# Mutating a minibinder against a DUF402 domain-containing protein

The target, a DUF402 domain-containing protein from an Anaerolineales bacterium: MRPRATAQSWRIKPMPAQTHALLIAGTYSSQEMQQIALGFIPVDQQDRWFLYFADGWLHVHRSWTGTCIFQLQLTPAEDGGFQTETLIVNRDPAEYRMTDDEYNVALVSYLIDHLLLNRFAELPLPGKMSDADAARHRQHVMGSKPGGSIRLNIVNGQ

The starting binder, 88 residues long: QSRREEIKRELRRIYRELERILRDLRRTRGSRELIEAIEELLRVIREFLEQPPPSESYEEYSEWEDQDVFEYVKWKSREVREYYERLR

Computed backbone of the complex, before any changes:
Amino acid sequence: MRPRATAQSWRIKPMPAQTHALLIAGTYSSQEMQQIALGFIPVDQQDRWFLYFADGWLHVHRSWTGTCIFQLQLTPAEDGGFQTETLIVNRDPAEYRMTDDEYNVALVSYLIDHLLLNRFAELPLPGKMSDADAARHRQHVMGSKPGGSIRLNIVNGQ
Amino acid sequence: QSRREEIKRELRRIYRELERILRDLRRTRGSRELIEAIEELLRVIREFLEQPPPSESYEEYSEWEDQDVFEYVKWKSREVREYYERLR
Repeated sequence: MRPRATAQSWRIKPMPAQTHALLIAGTYSSQEMQQIALGFIPVDQQDRWFLYFADGWLHVHRSWTGTCIFQLQLTPAEDGGFQTETLIVNRDPAEYRMTDDEYNVALVSYLIDHLLLNRFAELPLPGKMSDADAARHRQHVMGSKPGGSIRLNIVNGQ
Repeated sequence: QSRREEIKRELRRIYRELERILRDLRRTRGSRELIEAIEELLRVIREFLEQPPPSESYEEYSEWEDQDVFEYVKWKSREVREYYERLR
């Protein structure tokens, strides 16, 4: 069982005032929610995301910058599972410039499936792109090189 | 395009500063941990500088990616510099 992430587990920035809200439909079983609630704490520089769950919201951050990209509301359902409601997306163009709602929903769904539920899922791509652009995009979003690197948080002792 | 070139210029400046610090640490047998942290950061910068430019159709999306790398490098190089100054 991986350690549970909290707001203090990583350096983060707040969601800025410029946002866009979507209502999305989705459900997770109680077993899936147990894994989602653990979040994801980066281990090395190839991990590009930090996720934590608190007070009904899954907070989704870039690990390299701490930028908050998404906040996803998850509320209890009558069957013992959870359902998605609001997805809040960062819309400060200095921090995040992807405004395609379908892409952003697909990305947050991918991150949950891949990082939190350990399922095979295909990384979404924003529209049609050459093989070179797709490779660049994958590298940026998720990294592509398994870490053996020295951690760069030299001053972040307990 | 001009934003990407601006970022590249800034990353090259940071690269040269980190190289100077690395040379000093190697000469004075400084912290192994700091040497390794700098070497990794130089690798991140080098990989960015050597990647092919994005196509025109991807250019808008690449600006967020470029900025993400740039902010990371600025943050981590500042931490390296501060640690280095404290060890002197």

The binder meets the target through its second and third helices and the loop between them. The site includes a target helix bearing D133, R136, H137 and H140, the strand residue R62, and loops around Q45, W64 and R97. All structures and outcomes here are computed, and none has been measured. Each variant is compared with the parent sequence, the best design up to that point.

## K76E

With K76E, the binder is expected to bind about as tightly as before. In helix 3, the lysine lies against target L152 and hydrogen bonds to its backbone, whereas glutamate finds no lasting partner. That contact appears dispensable, and the parent sequence stays.

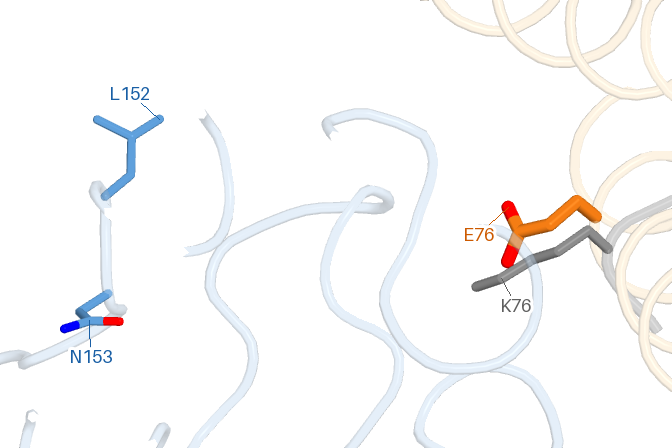
K76E near target L152 and N153, with the old side chain gray, the new one orange and target residues blue. Each close-up shows one of several predicted models, with close polar atoms joined by dashes; a bond that most other predictions lack is treated as absent in the text.

## W64H+Y83E

W64H+Y83E is predicted to be about as effective a binder as the parent sequence. Both positions lie in helix 3. The tryptophan rests against target R62, Y96 and H140 and hydrogen bonds to the E95 backbone; histidine only grazes that region. Binder E83 gives up the tyrosine's contact with target I154, and the binder shifts on the target. Either these aromatic contacts add little or the changes offset each other. Neither is kept.

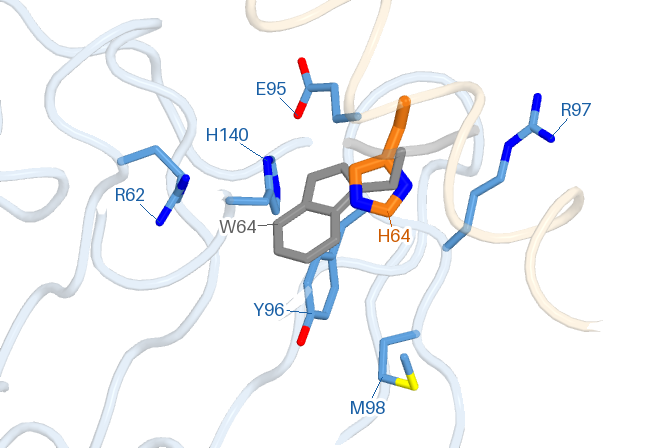
W64H with target R62, E95, Y96, R97, M98 and H140.

## E40R+S55Y

The modelled complex with E40R+S55Y holds together less tightly. In helix 2, glutamate hydrogen bonds to target Q45 and S149, while arginine makes no persistent contact. In the loop, tyrosine leans on target D133 but lacks the serine's hydrogen bonds to it. Either loss could explain the decline, and the pair is dropped.

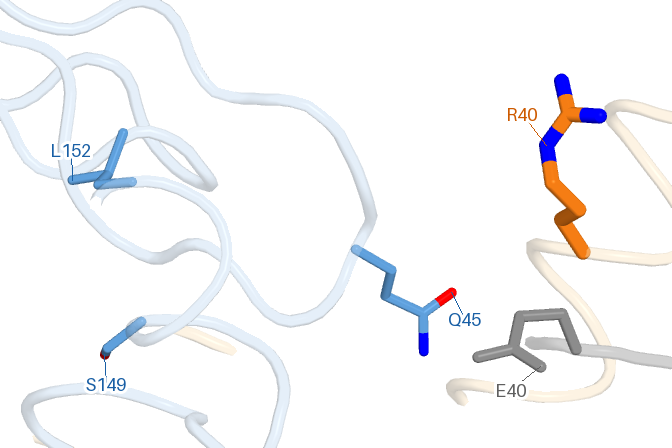
E40R with target Q45, S149 and L152.

## P52M+Y61R

For P52M+Y61R, the computed result is weaker binding. Loop position 52 keeps its backbone hydrogen bond to target R136, though methionine lacks proline's rigidity. In helix 3, position 61 leaves target M98 to contact P126 and hydrogen bond to its backbone. A looser loop or the lost aromatic packing may be responsible. The parent sequence is unchanged.

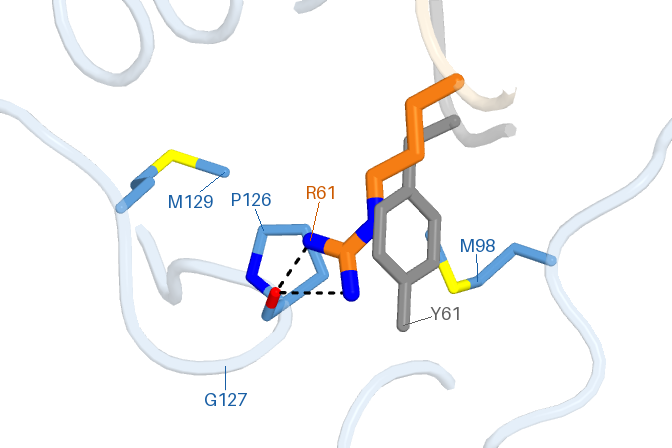
Y61R with target M98, P126, G127 and M129.

## W64V

W64V improves predicted binding greatly. Valine gives up the tryptophan's contacts with target R62, Y96 and H140, along with its hydrogen bond, and sits against E95 and R97. Binder Y61 now also reaches target R97, and binder D68 meets target T65 while losing its salt bridge to R62.

A compact aliphatic side chain probably lets helix 3 settle against this target loop better than a ring does, which would also fit the lack of gain in the histidine variant. W64V becomes the parent sequence.

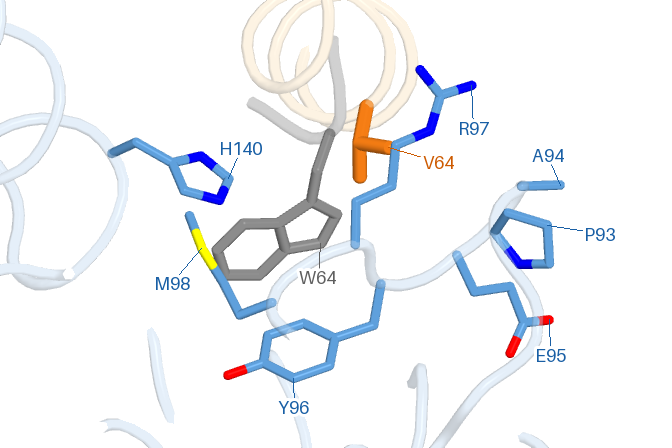
W64V with target P93 through M98 and H140.

## V44S+V69Y

With V44S+V69Y installed, the binder is predicted to be far inferior. The valines, in helices 2 and 3 respectively, both press on the target's W64. Serine contacts target I150 instead, tyrosine has no stable partner, and binder E71 loses its salt bridge to target K13. The likely cost is the loss of a snug nonpolar surface for the target's indole ring, though the mutations cannot be weighed separately. Both valines stay.

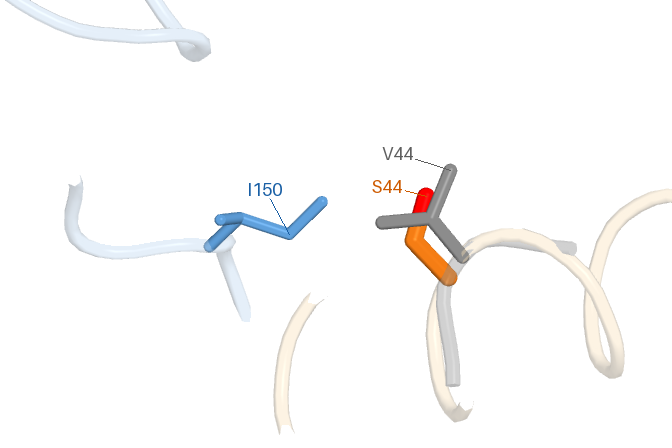
V44S near target I150, with the old binder superimposed on the new pose.

## K76M

With K76M, binding is expected to stay about the same. The lysine now only brushes target L152, and methionine lies against I154. As with glutamate earlier, the position seems tolerant, and the mutation is not kept.

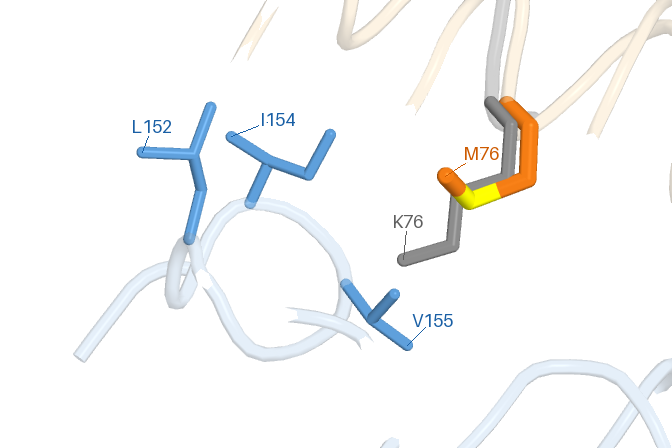
K76M with target L152, I154 and V155.

## E36R

The E36R variant is predicted to bind about as well as the parent sequence. In this pose, neither side chain at this helix 2 position engages the target consistently, which probably explains why reversing the charge matters so little. E36 remains.

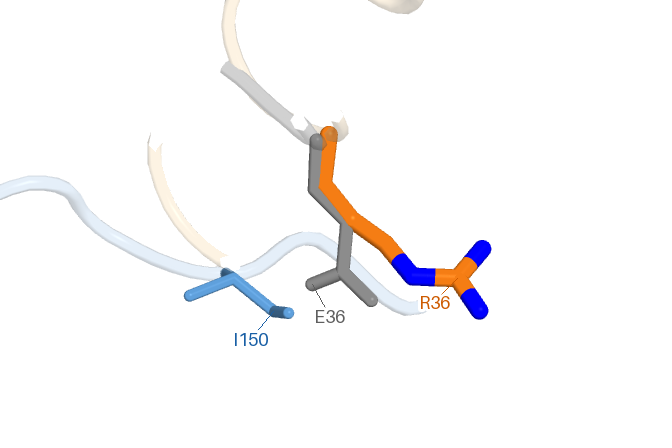
E36R near target I150.

## V64W+Y83E

The V64W+Y83E complex is modelled as much less tightly bound. The restored tryptophan lies on target Y96 and M98 in place of E95 and R97, and the binder shifts. Binder E60 and Y61 lose hold of target R97, binder D68 leaves T65 for R62, and position 83 again loses target I154. Y83E may contribute, but this largely mirrors W64V and supports a small side chain there. The variant is discarded.

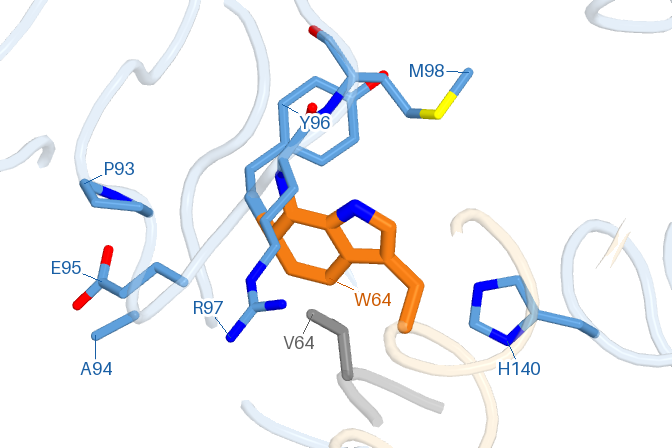
V64W with target P93 through M98 and H140.

## Y58R+E65Q

Much weaker binding is computed for Y58R+E65Q, both in helix 3. The tyrosine spans target M129, D133, R136 and H137; arginine retains only M129 and D133, and brings a positive charge near R136. Position 65 touches target H140 as either residue. The contacts point toward the lost ring without isolating it, and neither mutation is kept.

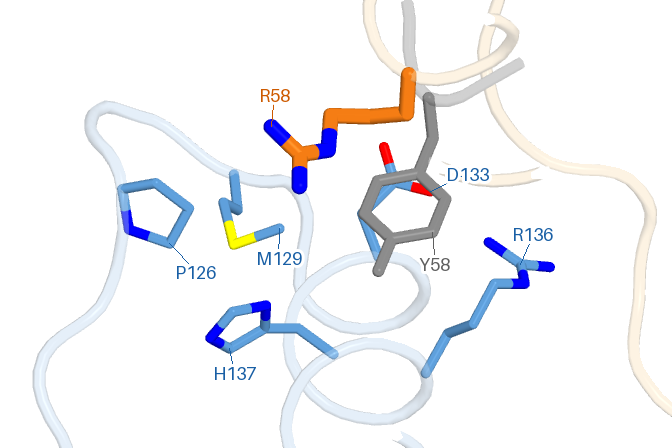
Y58R with target P126, M129, D133, R136 and H137.

## Q51Y+E63D

Q51Y+E63D sharply reduces predicted binding. The loop glutamine lies along target R136 and hydrogen bonds to it, whereas tyrosine turns to Q139. In helix 3, aspartate preserves the salt bridge to target R97. Leaving R136 is a plausible cause, although aspartate is also shorter than glutamate and a poorer helix former. The parent sequence stands.

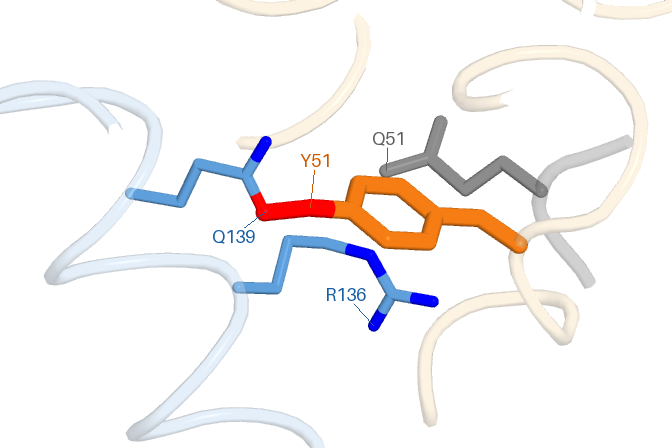
Q51Y with target R136 and Q139.

## S62A+Y72H

With S62A+Y72H, both in helix 3, the model gives a superior binder. Histidine keeps the tyrosine's contact with target W64 and also meets Q45, with a hydrogen bond. Alanine only skims target R136, where serine had no regular contact, but may steady the helix.

Binder A37, E47 and S55 gain hydrogen bonds to target Q45, Q139 and D133 respectively, while binder E40 loses its bond to Q45. The credit cannot be divided, and both mutations join the parent sequence.

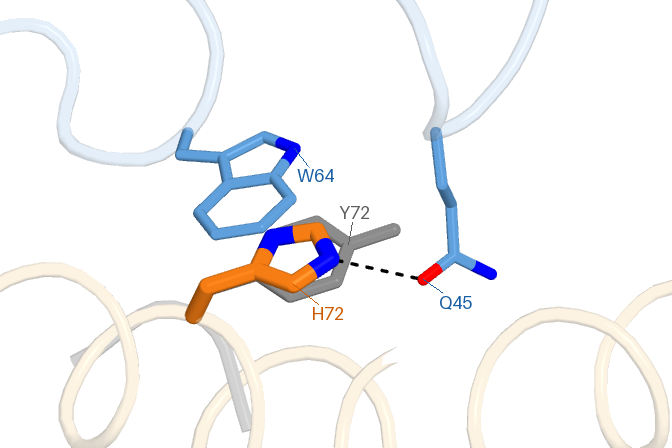
Y72H with target Q45 and W64.

## Q51E+E65Q

With Q51E+E65Q, the binder is expected to bind about as tightly as its parent. Glutamate at 51 stays on target R136, replacing the hydrogen bond with a salt bridge, and position 65 still touches target H140. Barring compensation, E65Q looks tolerated, which adds to the suspicion that Y58R drove the earlier decline. Neither mutation is carried forward.

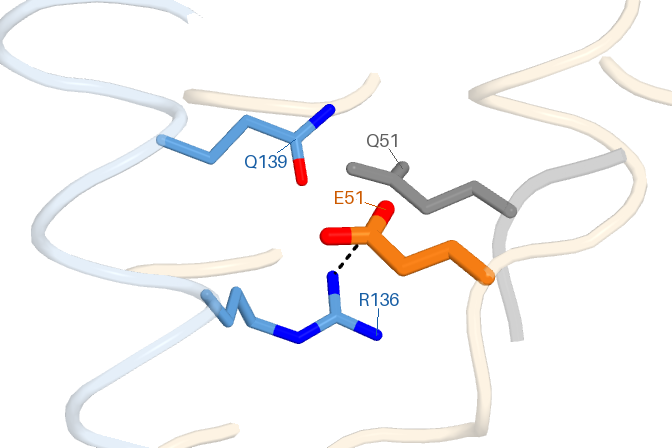
Q51E with target R136 and Q139.

## E40Q+D68E

E40Q+D68E is predicted to be a stronger binder than the parent sequence. In helix 3, aspartate touches target T65 and H140. The longer glutamate keeps T65, forms a salt bridge with R62, hydrogen bonds to H140 and lies against the target's W64, which binder V69 now leaves.

In helix 2, glutamine keeps contact with target Q45, adds a hydrogen bond to its backbone and meets D44, where a neutral amide should suit better than another acid. Either mutation may drive the gain, and both enter the parent sequence.

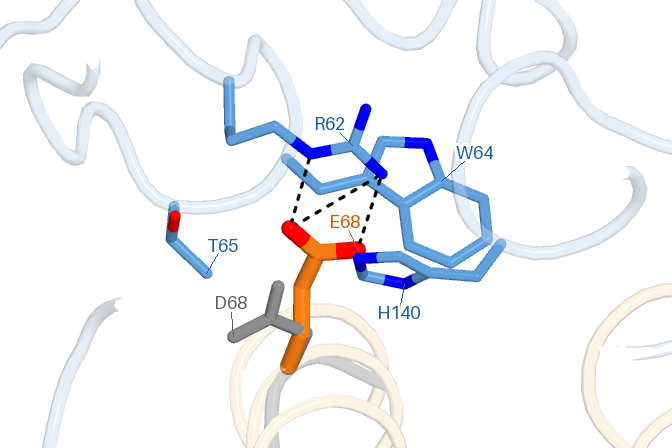
D68E with target R62, W64, T65 and H140.

## A37S+A62W

The complex with A37S+A62W is predicted to be less tightly bound. In helix 2, position 37 keeps its backbone hydrogen bond to target Q45. Tryptophan at 62 spreads over target M129, D133, R136 and H137, while binder Y58 loses D133 and R136. The new ring seems to compete for the tyrosine's place, though the serine may also cost something. The pair is dropped.

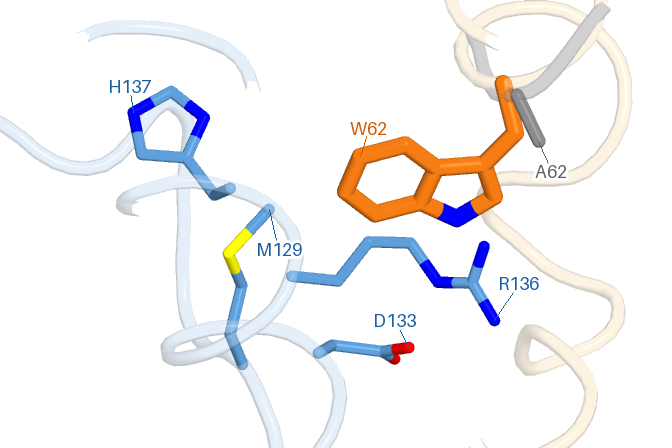
A62W with target M129, D133, R136 and H137.

## What this target wants from a binder

The best design carries E40Q+S62A+W64V+D68E+Y72H. It has a confidently modelled interface and is predicted to bind far better than the start.

Its sequence: QSRREEIKRELRRIYRELERILRDLRRTRGSRELIEAIEQLLRVIREFLEQPPPSESYEEYAEVEDQEVFEHVKWKSREVREYYERLR

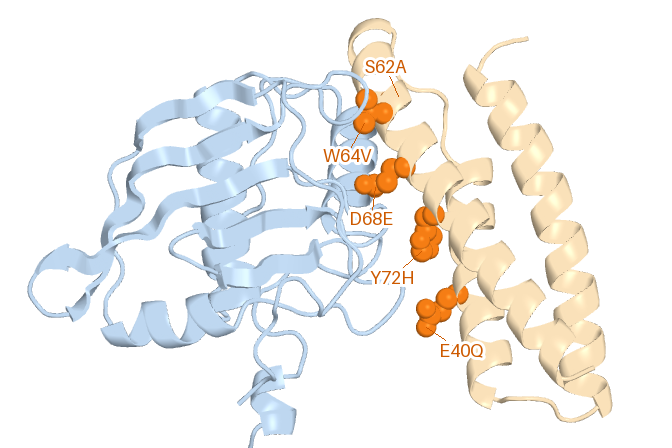
The final complex, with the target pale blue, the binder pale orange and side chains that differ from the start as orange spheres.

The clearest preference in the predictions is for compact valine at binder position 64, against target E95 and R97. The rest is inferred mostly from paired mutations. Along the target helix, the predictions favor aromatic Y58, a small neighbor at 62, glutamine or glutamate at 51 facing R136, and S55 hydrogen bonding to D133.

Around the target's W64, they favor valines at binder 44 and 69, with H72 and Q40 reaching target Q45. Glutamates at binder 68 and 63 pair with target R62 and R97, and binder Y61 covers target R97 and M98. Binder positions 36 and 76 tolerate the changes tried.

The predictions argue against tryptophan at 64 or 62, against arginine at 40, 58 or 61, and against tyrosine at 51, 55 or 69. A larger side chain that touches more of this target can still lower predicted binding, apparently by displacing its neighbors.